Scientist: The target is an HMA domain-containing protein from Bacteroidota: MNTVFTIEPGVEVLVFRTNIRFKKDLRQVSAALDNTPGIRRWNVDREDTDKVLRIESTRLQPADIIQLITAAGFHCEELPE

The starting antibody Fv, numbered sequentially along each chain, is: VH: QVQLQESGPGLVKPSETLSLTCTVSGFINEWDLLHWVRQAPGKGLEWLGVIRYDGSTHYNTPFTSRLTISVDTSKNQFSLKLSSVTAADTAVYYCAREDLTTPFHWGQGTLVTVSS VL: EIVLTQSPDFQSVTPKEKVTITCRASQSVGSSLHWYQQKPDQSPKLLIKHASTLESGIPSRFSGSGSGTDFTLTINSLEAEDAATYYCQQDLSYPLTFGQGTKLEIK

Computed backbone of the complex, before any changes:
């Protein structure tokens, strides 16, 4: 099997339930996340009931993300498998 | 093997804009981080900023008002513009590519002299 | 901003000797620290990534160790071709920063 199907070695996808809801919330979260080189891309699905934060990163753990989002003033918990 | 090559004028007059382009020998992919770094003669390395595939940037604080980095993925190029230059901006300018597993792959560097 | 301080600034060394260069970060960078070698009129060349991982094609006499704030680059048996300036660099957070450099010369 090859890895052409969008699986990138070295990139981990982490997903979290949050209360990030408004455009102003995105500005606060963006300030925290964009200063972190290990976070390569991120988005928040604000239409989702869980306000899912999706992080594409290298060498980061779920606890690192929870700390960043909590320090920015938002709830953040890892979504279960 | 990734190769990067800087190009642009080697001499710039004070108060004008320094403009450089970096050409990547392969292609710029969506995970690449594309950097500019400079080194004044006899001095250490100074990071200027980074651009992502989507055009988003982060600049080193002293340069936020003068620095613009841009990318053209269709040409495998990214560029630097530094406005209002002075003699203090005389340096070798390096472009660099960071991929998912390896920090900087460095270009060869180009000397830019700011002089009247 | 994370400041990286290298020691020593300069060292004159005899071939075959073991050389140790240190890099201290003003705050923890975990393992997000890299070592580069720069020879005169050349671009920097990656030696060690992520504190301790030897880059492909780099001689095994080079090694890196440490985590957090204190890091070491070691050259176990110095060769004449190792005369260069060595830089540490962190990429834990922006702005990316470099140490001031350590110049090695051969006696």
């Amino acid at each position: 099997m090859n890895t052409v199907f969008t699986i990138e070695p070295g990139v981990e996808v982490l997903v979290f339930r949050t209360n990030i809801r408004f455009k102003k919330d995105l500005r606060q979260v963006s300030a925290a996340l964009d200063n972190t080189p290990g976070i390569r891309r991120w988005n928040v699905d604000r239409e989702d009931t869980d306000k899912v934060l999706r992080i594409e990163s290298t060498r980061l753990q779920p606890a690192d993300i929870i700390q960043l989002i909590t320090a920015a003033g938002f709830h953040c918990e890892e979504l279960p498998e | 093997q990734v190769q990067l090559q800087e190009s642009g004028p080697g001499l710039v007059k004070p108060s004008e804009t320094l403009s450089l382009t970096c050409t990547v020998s392969g292609f710029i992919n969506e995970w690449d981080l594309l950097h500019w770094v400079r080194q004044a003669p006899g001095k250490g390395l100074e990071w200027l900023g980074v651009i992502r595939y989507d055009g988003s940037t982060h600049y080193n604080t002293p340069f936020t008002s003068r620095l613009t980095i841009s990318v053209d993925t269709s040409k495998n190029q990214f560029s630097l513009k530094l406005s209002s230059v002075t003699a203090a901006d005389t340096a070798v300018y390096y472009c660099a590519r960071e991929d998912l597993t390896t920090p900087f792959h460095w270009g060869q560097g180009t000397l830019v002299t700011v002089s009247s | 901003e994370i400041v990286l301080t290298q020691s020593p600034d300069f060292q004159s060394v005899t071939p075959k000797e073991k050389v140790t260069i240190t890099c201290r970060a003003s705050q923890s960078v975990g393992s997000s620290l890299h070592w580069y070698q720069q020879k005169p009129d050349q671009s920097p060349k990656l030696l060690i990534k992520h504190a301790s991982t030897l880059e492909s094609g780099i001689p095994s006499r080079f090694s890196g160790s440490g985590s957090g704030t204190d890091f070491t680059l070691t050259i176990n048996s110095l060769e004449a071709e190792d005369a260069a300036t060595y830089y540490c660099q962190q990429d834990l957070s922006y702005p990316l920063t470099f140490g001031q450099g350590t110049k090695l010369e051969i006696k």

Colleague: Every structure and binding outcome we discuss is a computational prediction, not a measurement.

Scientist: Consider heavy E30Y. Does it raise, lower, or preserve binding to the target?

Colleague: It lowers predicted binding. Heavy E30, in CDR-H1, forms a salt bridge with target R41, and tyrosine has no charge to offer that arginine. This may explain the loss, but the variant cannot be placed reliably, so its contacts are unknown. The starting design remains the parent sequence.

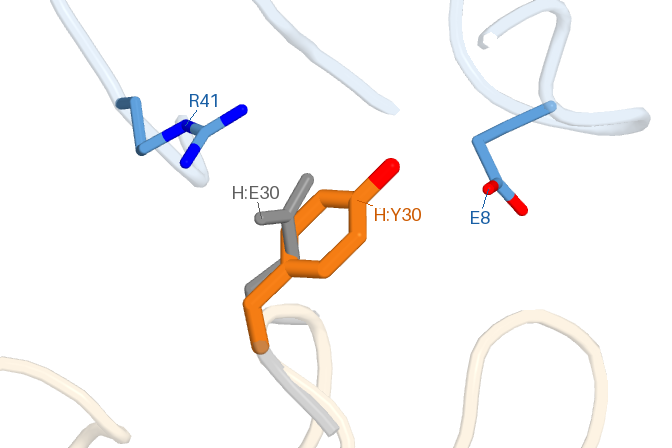
Heavy E30Y overlaid on the earlier design's pose, with the old side chain gray, the new one orange, and target E8 and R41 blue. Here and below, any dashes link polar atoms that lie close in one sampled model; some don't hold up in repeat predictions, and the text doesn't count them.

Scientist: Does the variant with heavy L100S and light L92F enhance binding?

Colleague: Yes, it greatly enhances predicted binding. In CDR-H3, heavy L100 rests against target V11, whereas serine hydrogen-bonds to the backbone of target P9. In CDR-L3, light L92 only grazes target P37, whereas phenylalanine packs against target L60. Heavy H58 also gains a hydrogen bond to the backbone of target D34, and heavy T101 meets target P9. A hydroxyl beside a loop backbone and a ring beside a leucine both make chemical sense, but neither swap can be credited alone. Both enter the parent sequence.

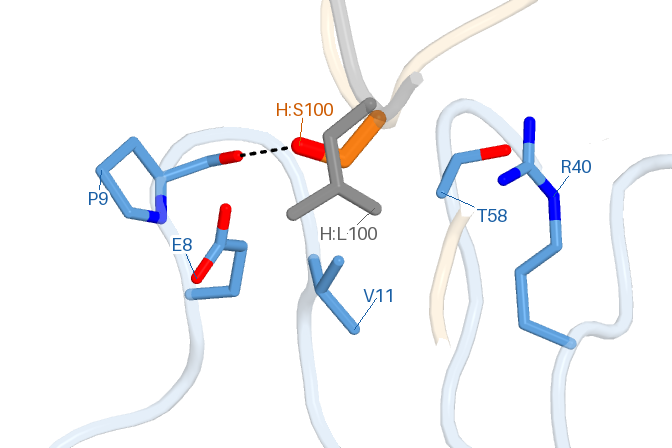
Heavy L100S, with target E8, P9, V11, R40 and T58.

Scientist: Is binding lower or higher after heavy E98D?

Colleague: Higher, by the prediction. In the parent sequence, this CDR-H3 glutamate forms salt bridges with target R40 and R59, and aspartate keeps both. Heavy L33 gains packing against target P37, and light F92 against target D64. Aspartate carries the same charge on a side chain one carbon shorter, which may let neighboring loops settle closer. The swap is carried forward.

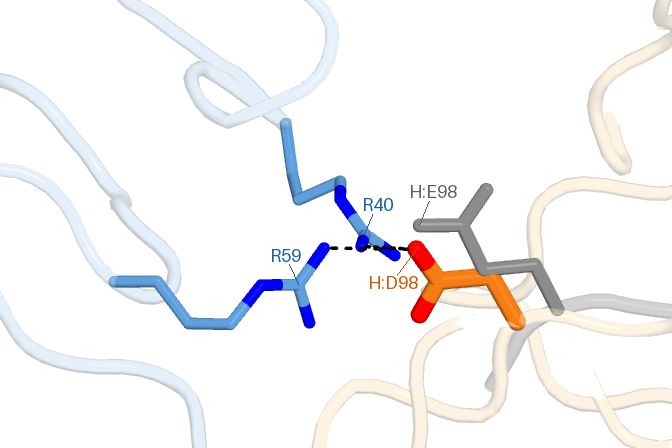
Heavy E98D, with target R40 and R59.

Scientist: Would light H34Q together with light L96F be a step backward?

Colleague: Yes, modelled binding worsens. Light H34, in CDR-L1, brushes target R59, while glutamine finds no lasting contact. In CDR-L3, phenylalanine turns light 96's faint touch on target P37 into real packing, but light F92 loses target D64. The added bulk may shift that loop, though this round cannot separate the swaps. Neither is kept.

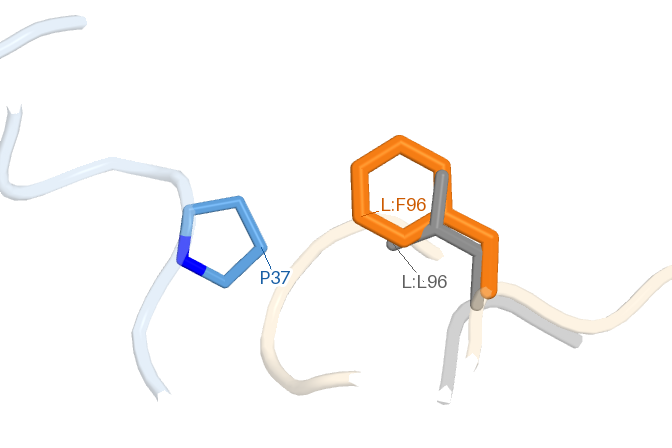
Light L96F, with target P37.

Scientist: Is the light F92Y variant a poorer binder than the parent sequence?

Colleague: No, it is predicted to be about equivalent. Phenylalanine lies against target L60 and D64, while tyrosine only skims target N35, T36 and P37. The hydroxyl may be less at home beside leucine, but the contacts do not explain why losing that packing costs so little. Phenylalanine stays.

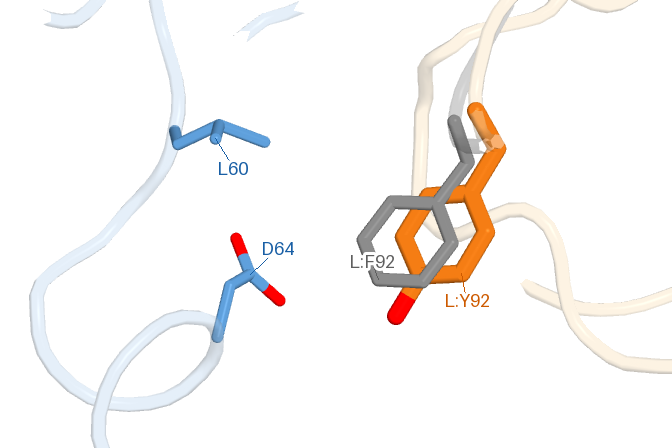
Light F92Y, with target L60 and D64.

Scientist: Consider light G30R. Does it raise, lower, or preserve binding?

Colleague: It preserves predicted binding. This CDR-L1 glycine hardly reaches target D64. Arginine packs against that helix residue, forms a salt bridge with it, and hydrogen-bonds to target Q67, while heavy H58 picks up target N35. However, light F92 loses target L60 and D64, and light Y94 loses a hydrogen bond to target N35. The gains and losses seem to cancel, and the parent sequence stands.

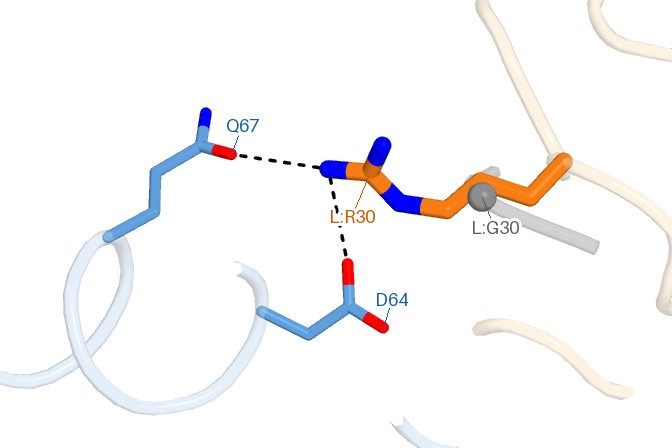
Light G30R, with target D64 and Q67.

Scientist: Does combining heavy E30R with heavy D98S enhance binding?

Colleague: No, it sharply reduces computed binding. Heavy E30 pairs with target R41, and heavy D98 with target R40 and R59, but neither replacement holds a stable contact. Heavy W31 loses target V11 and its backbone hydrogen bond to target R40, and heavy L33 loses target P37. New contacts from heavy S100 and T101 do not compensate. Removing two acids and adding a positive charge probably suits this arginine-rich surface badly, though each swap's share is unknown. Both are dropped.

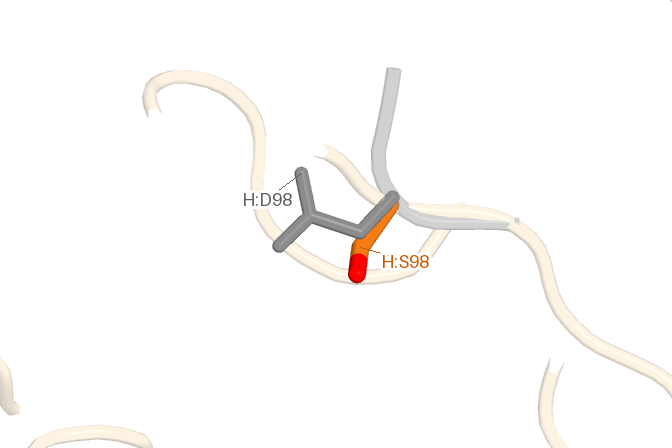
Heavy D98S, with the old binder laid onto the new pose and no target residue near enough to draw.

Scientist: Is binding lower or higher after light H50S?

Colleague: Predicted binding is higher. The CDR-L2 histidine packs against target R59, which serine only brushes. Meanwhile, heavy S100 gains a backbone hydrogen bond to that arginine, and heavy P103 packs against it. The smaller side chain seems to make room for CDR-H3 to engage target R59, so giving up a contact can pay. The swap joins the parent sequence.

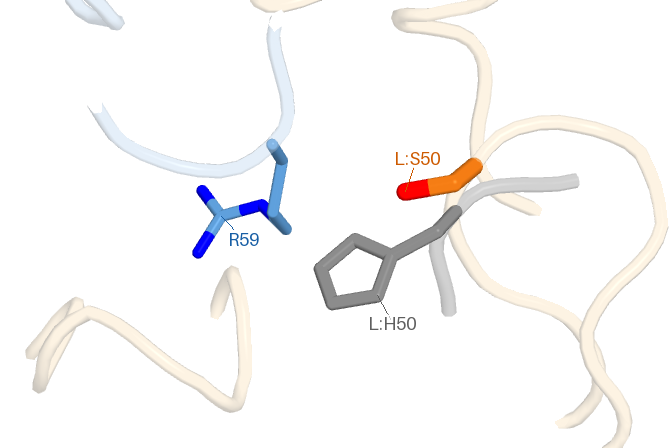
Light H50S, with target R59.

Scientist: Would light Y94D be a step backward for this binder?

Colleague: Yes, binding is expected to worsen. Like this CDR-L3 tyrosine, aspartate packs against target N35 and P37 and makes a backbone-to-backbone hydrogen bond with target N35. But a further hydrogen bond to that asparagine disappears, as does the one from heavy H58 to the backbone of target D34. A short, charged side chain may cover this patch less well than a ring. Tyrosine stays.

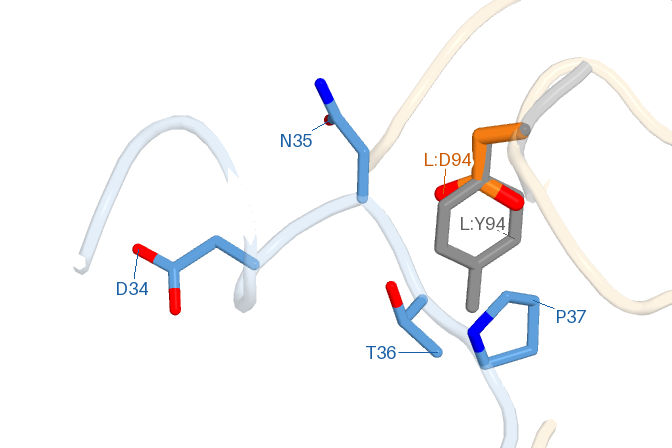
Light Y94D, with target D34, N35, T36 and P37.

Scientist: Is the variant with heavy L33W and heavy D98Q a poorer binder than the parent sequence?

Colleague: Yes, a far poorer one in the prediction. Tryptophan in CDR-H1 sits against target P37 and R40, as leucine does. Glutamine, however, gives up the salt bridges to target R40 and R59 and merely grazes the former. Heavy E30 also loses its bridge to target R41, and heavy W31 trades packing on target V11 and R40 for target T6. The missing charge is a plausible cause, but tryptophan's bulk may contribute. Neither swap is kept.

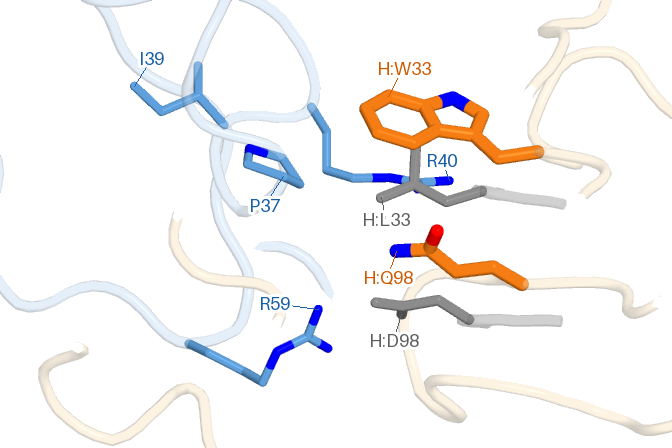
Heavy L33W and heavy D98Q, with target P37, I39, R40 and R59.

Scientist: Consider heavy D98Y. Does it raise, lower, or preserve binding?

Colleague: It lowers modelled binding by a wide margin. The bridges to target R40 and R59 vanish, and tyrosine finds no consistent partner. Heavy W31 loses its contacts with target I7, V11 and E56, although heavy S100 gains target E8 and P9. This round isolates heavy 98, and together with the serine and glutamine variants it suggests that the two arginines need an acid here. Aspartate stays.

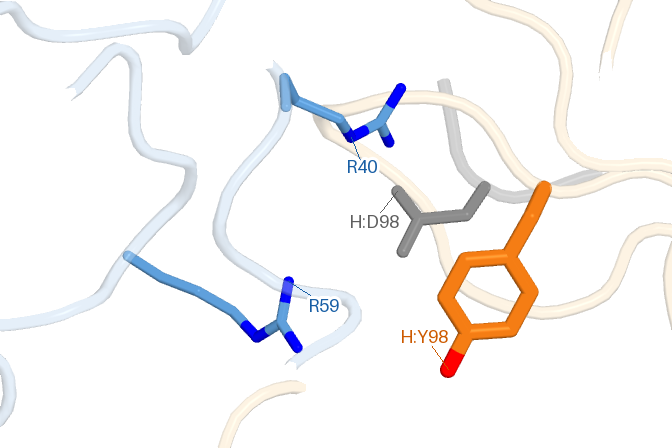
Heavy D98Y, with target R40 and R59.

Scientist: Does heavy W31L with light D91Y enhance binding?

Colleague: No, predicted binding is essentially unaltered. In CDR-H1, leucine keeps tryptophan's packing against target V11 and R40 and the backbone hydrogen bond to the latter. It adds target R41 but gives up target I7, E8 and E56. In CDR-L3, light 91 exchanges a salt bridge with target R59 for packing against target P37. Heavy S100 also loses target G10. The retained and new packing may be enough to hold things level. The parent sequence is unchanged.

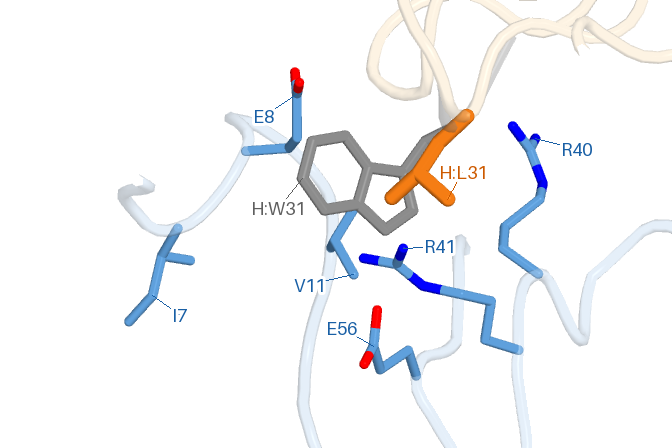
Heavy W31L, with target I7, E8, V11, R40, R41 and E56.

Scientist: Is binding lower or higher after heavy L33E?

Colleague: Neither; it is computed to be much the same. Glutamate keeps leucine's packing against target P37 and R40 and adds a salt bridge to that arginine. Heavy R52 gains hydrogen bonds to the backbone of target P37 and I39, but also comes close to target R40. Repulsion between the arginines may offset the gains. Leucine stays.

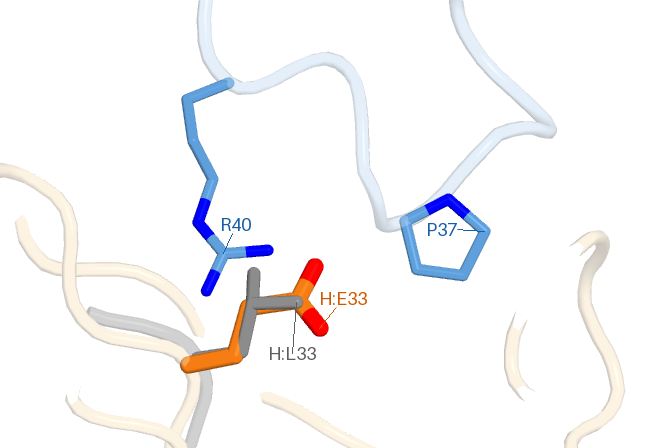
Heavy L33E, with target P37 and R40.

Scientist: Would light D91Y on its own be a step backward?

Colleague: No, the prediction is more like standing still. Again the salt bridge to target R59 gives way to packing against target P37. Perhaps this acid is dispensable because heavy D98 also pairs with that arginine, and aromatic rings sit well against proline. Comparison with the paired round suggests that heavy W31L is roughly neutral too. The swap is not carried forward.

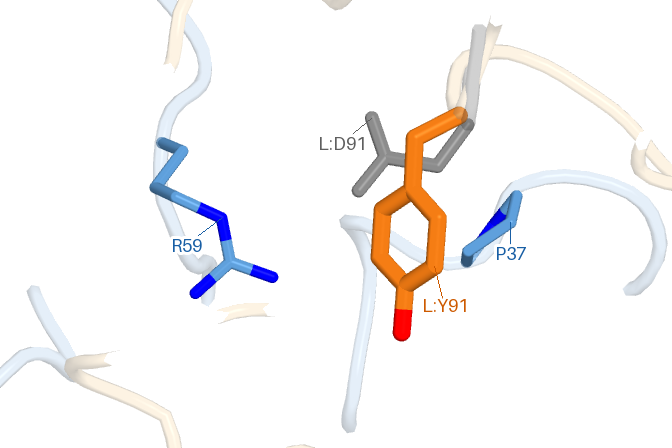
Light D91Y, with target P37 and R59.

Scientist: Is the heavy N29Q variant a poorer binder than the parent sequence?

Colleague: No, an equivalent binder as modelled. This CDR-H1 asparagine scarcely touches target E8, and the longer glutamine has no settled contact. Heavy S100 gains a hydrogen bond to the backbone of target P9, while heavy W31 loses one to target E56. The position appears peripheral, and asparagine stays.

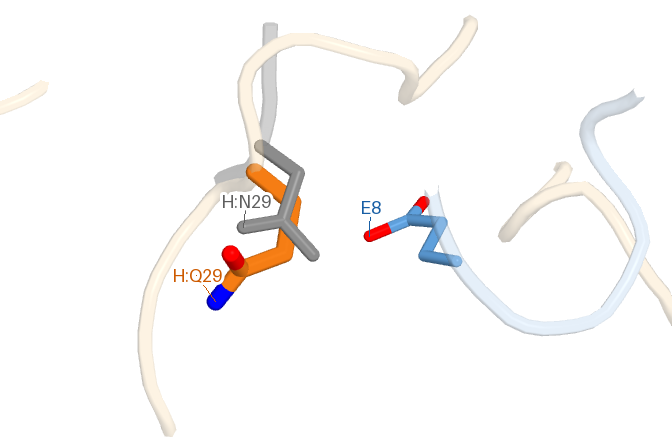
Heavy N29Q, with target E8.

Scientist: Consider light Y94A. Does it raise, lower, or preserve binding?

Colleague: It lowers predicted binding. Alanine keeps the backbone-to-backbone hydrogen bond with target N35, but loses the other bond to it and the packing against target N35 and P37. Heavy W31 now rests against target E56 instead of hydrogen-bonding to it. Since aspartate and alanine both keep the backbone pairing yet fare worse, the tyrosine side chain itself probably matters. The swap is dropped.

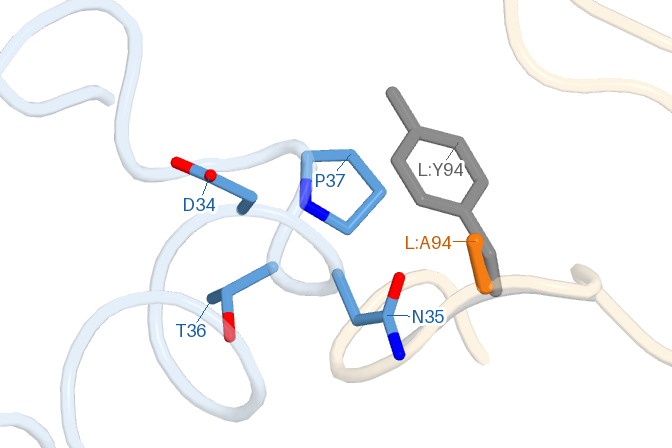
Light Y94A, with target D34, N35, T36 and P37.

Scientist: Which design is best overall?

Colleague: The one carrying heavy E98D, heavy L100S, light H50S and light L92F. It is predicted to bind far better than the start, with a confidently modelled interface: VH: QVQLQESGPGLVKPSETLSLTCTVSGFINEWDLLHWVRQAPGKGLEWLGVIRYDGSTHYNTPFTSRLTISVDTSKNQFSLKLSSVTAADTAVYYCARDDSTTPFHWGQGTLVTVSS VL: EIVLTQSPDFQSVTPKEKVTITCRASQSVGSSLHWYQQKPDQSPKLLIKSASTLESGIPSRFSGSGSGTDFTLTINSLEAEDAATYYCQQDFSYPLTFGQGTKLEIK

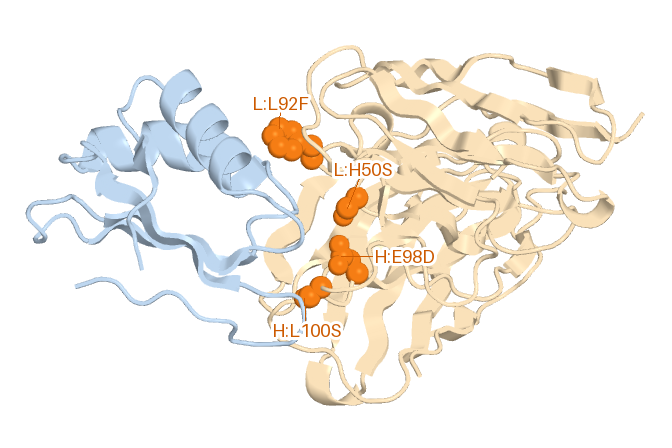
The whole final complex, with the target pale blue, the binder pale orange, and side chains that differ from the start as orange spheres.

Scientist: So what does this target want from a binder?

Colleague: The predictions favor acids facing its arginines: above all at heavy 98, where aspartate outdoes glutamate against target R40 and R59, and probably at heavy 30, opposite target R41. They favor tyrosine at light 94 against target N35 and P37, and a small serine at light 50 beside target R59. Serine at heavy 100 and phenylalanine at light 92 are favored as a pair, with the ring finally lying against target L60, D64 and L68. Heavy 31 supplies hydrophobic packing around target V11 and R40, where either tryptophan or leucine seems to serve.

They argue against removing the acids at heavy 98 and 30, shrinking light 94, or combining light H34Q with light L96F. Extra salt bridges from light 30 or heavy 33 bring no predicted gain, so a new contact is best judged alongside what it disturbs.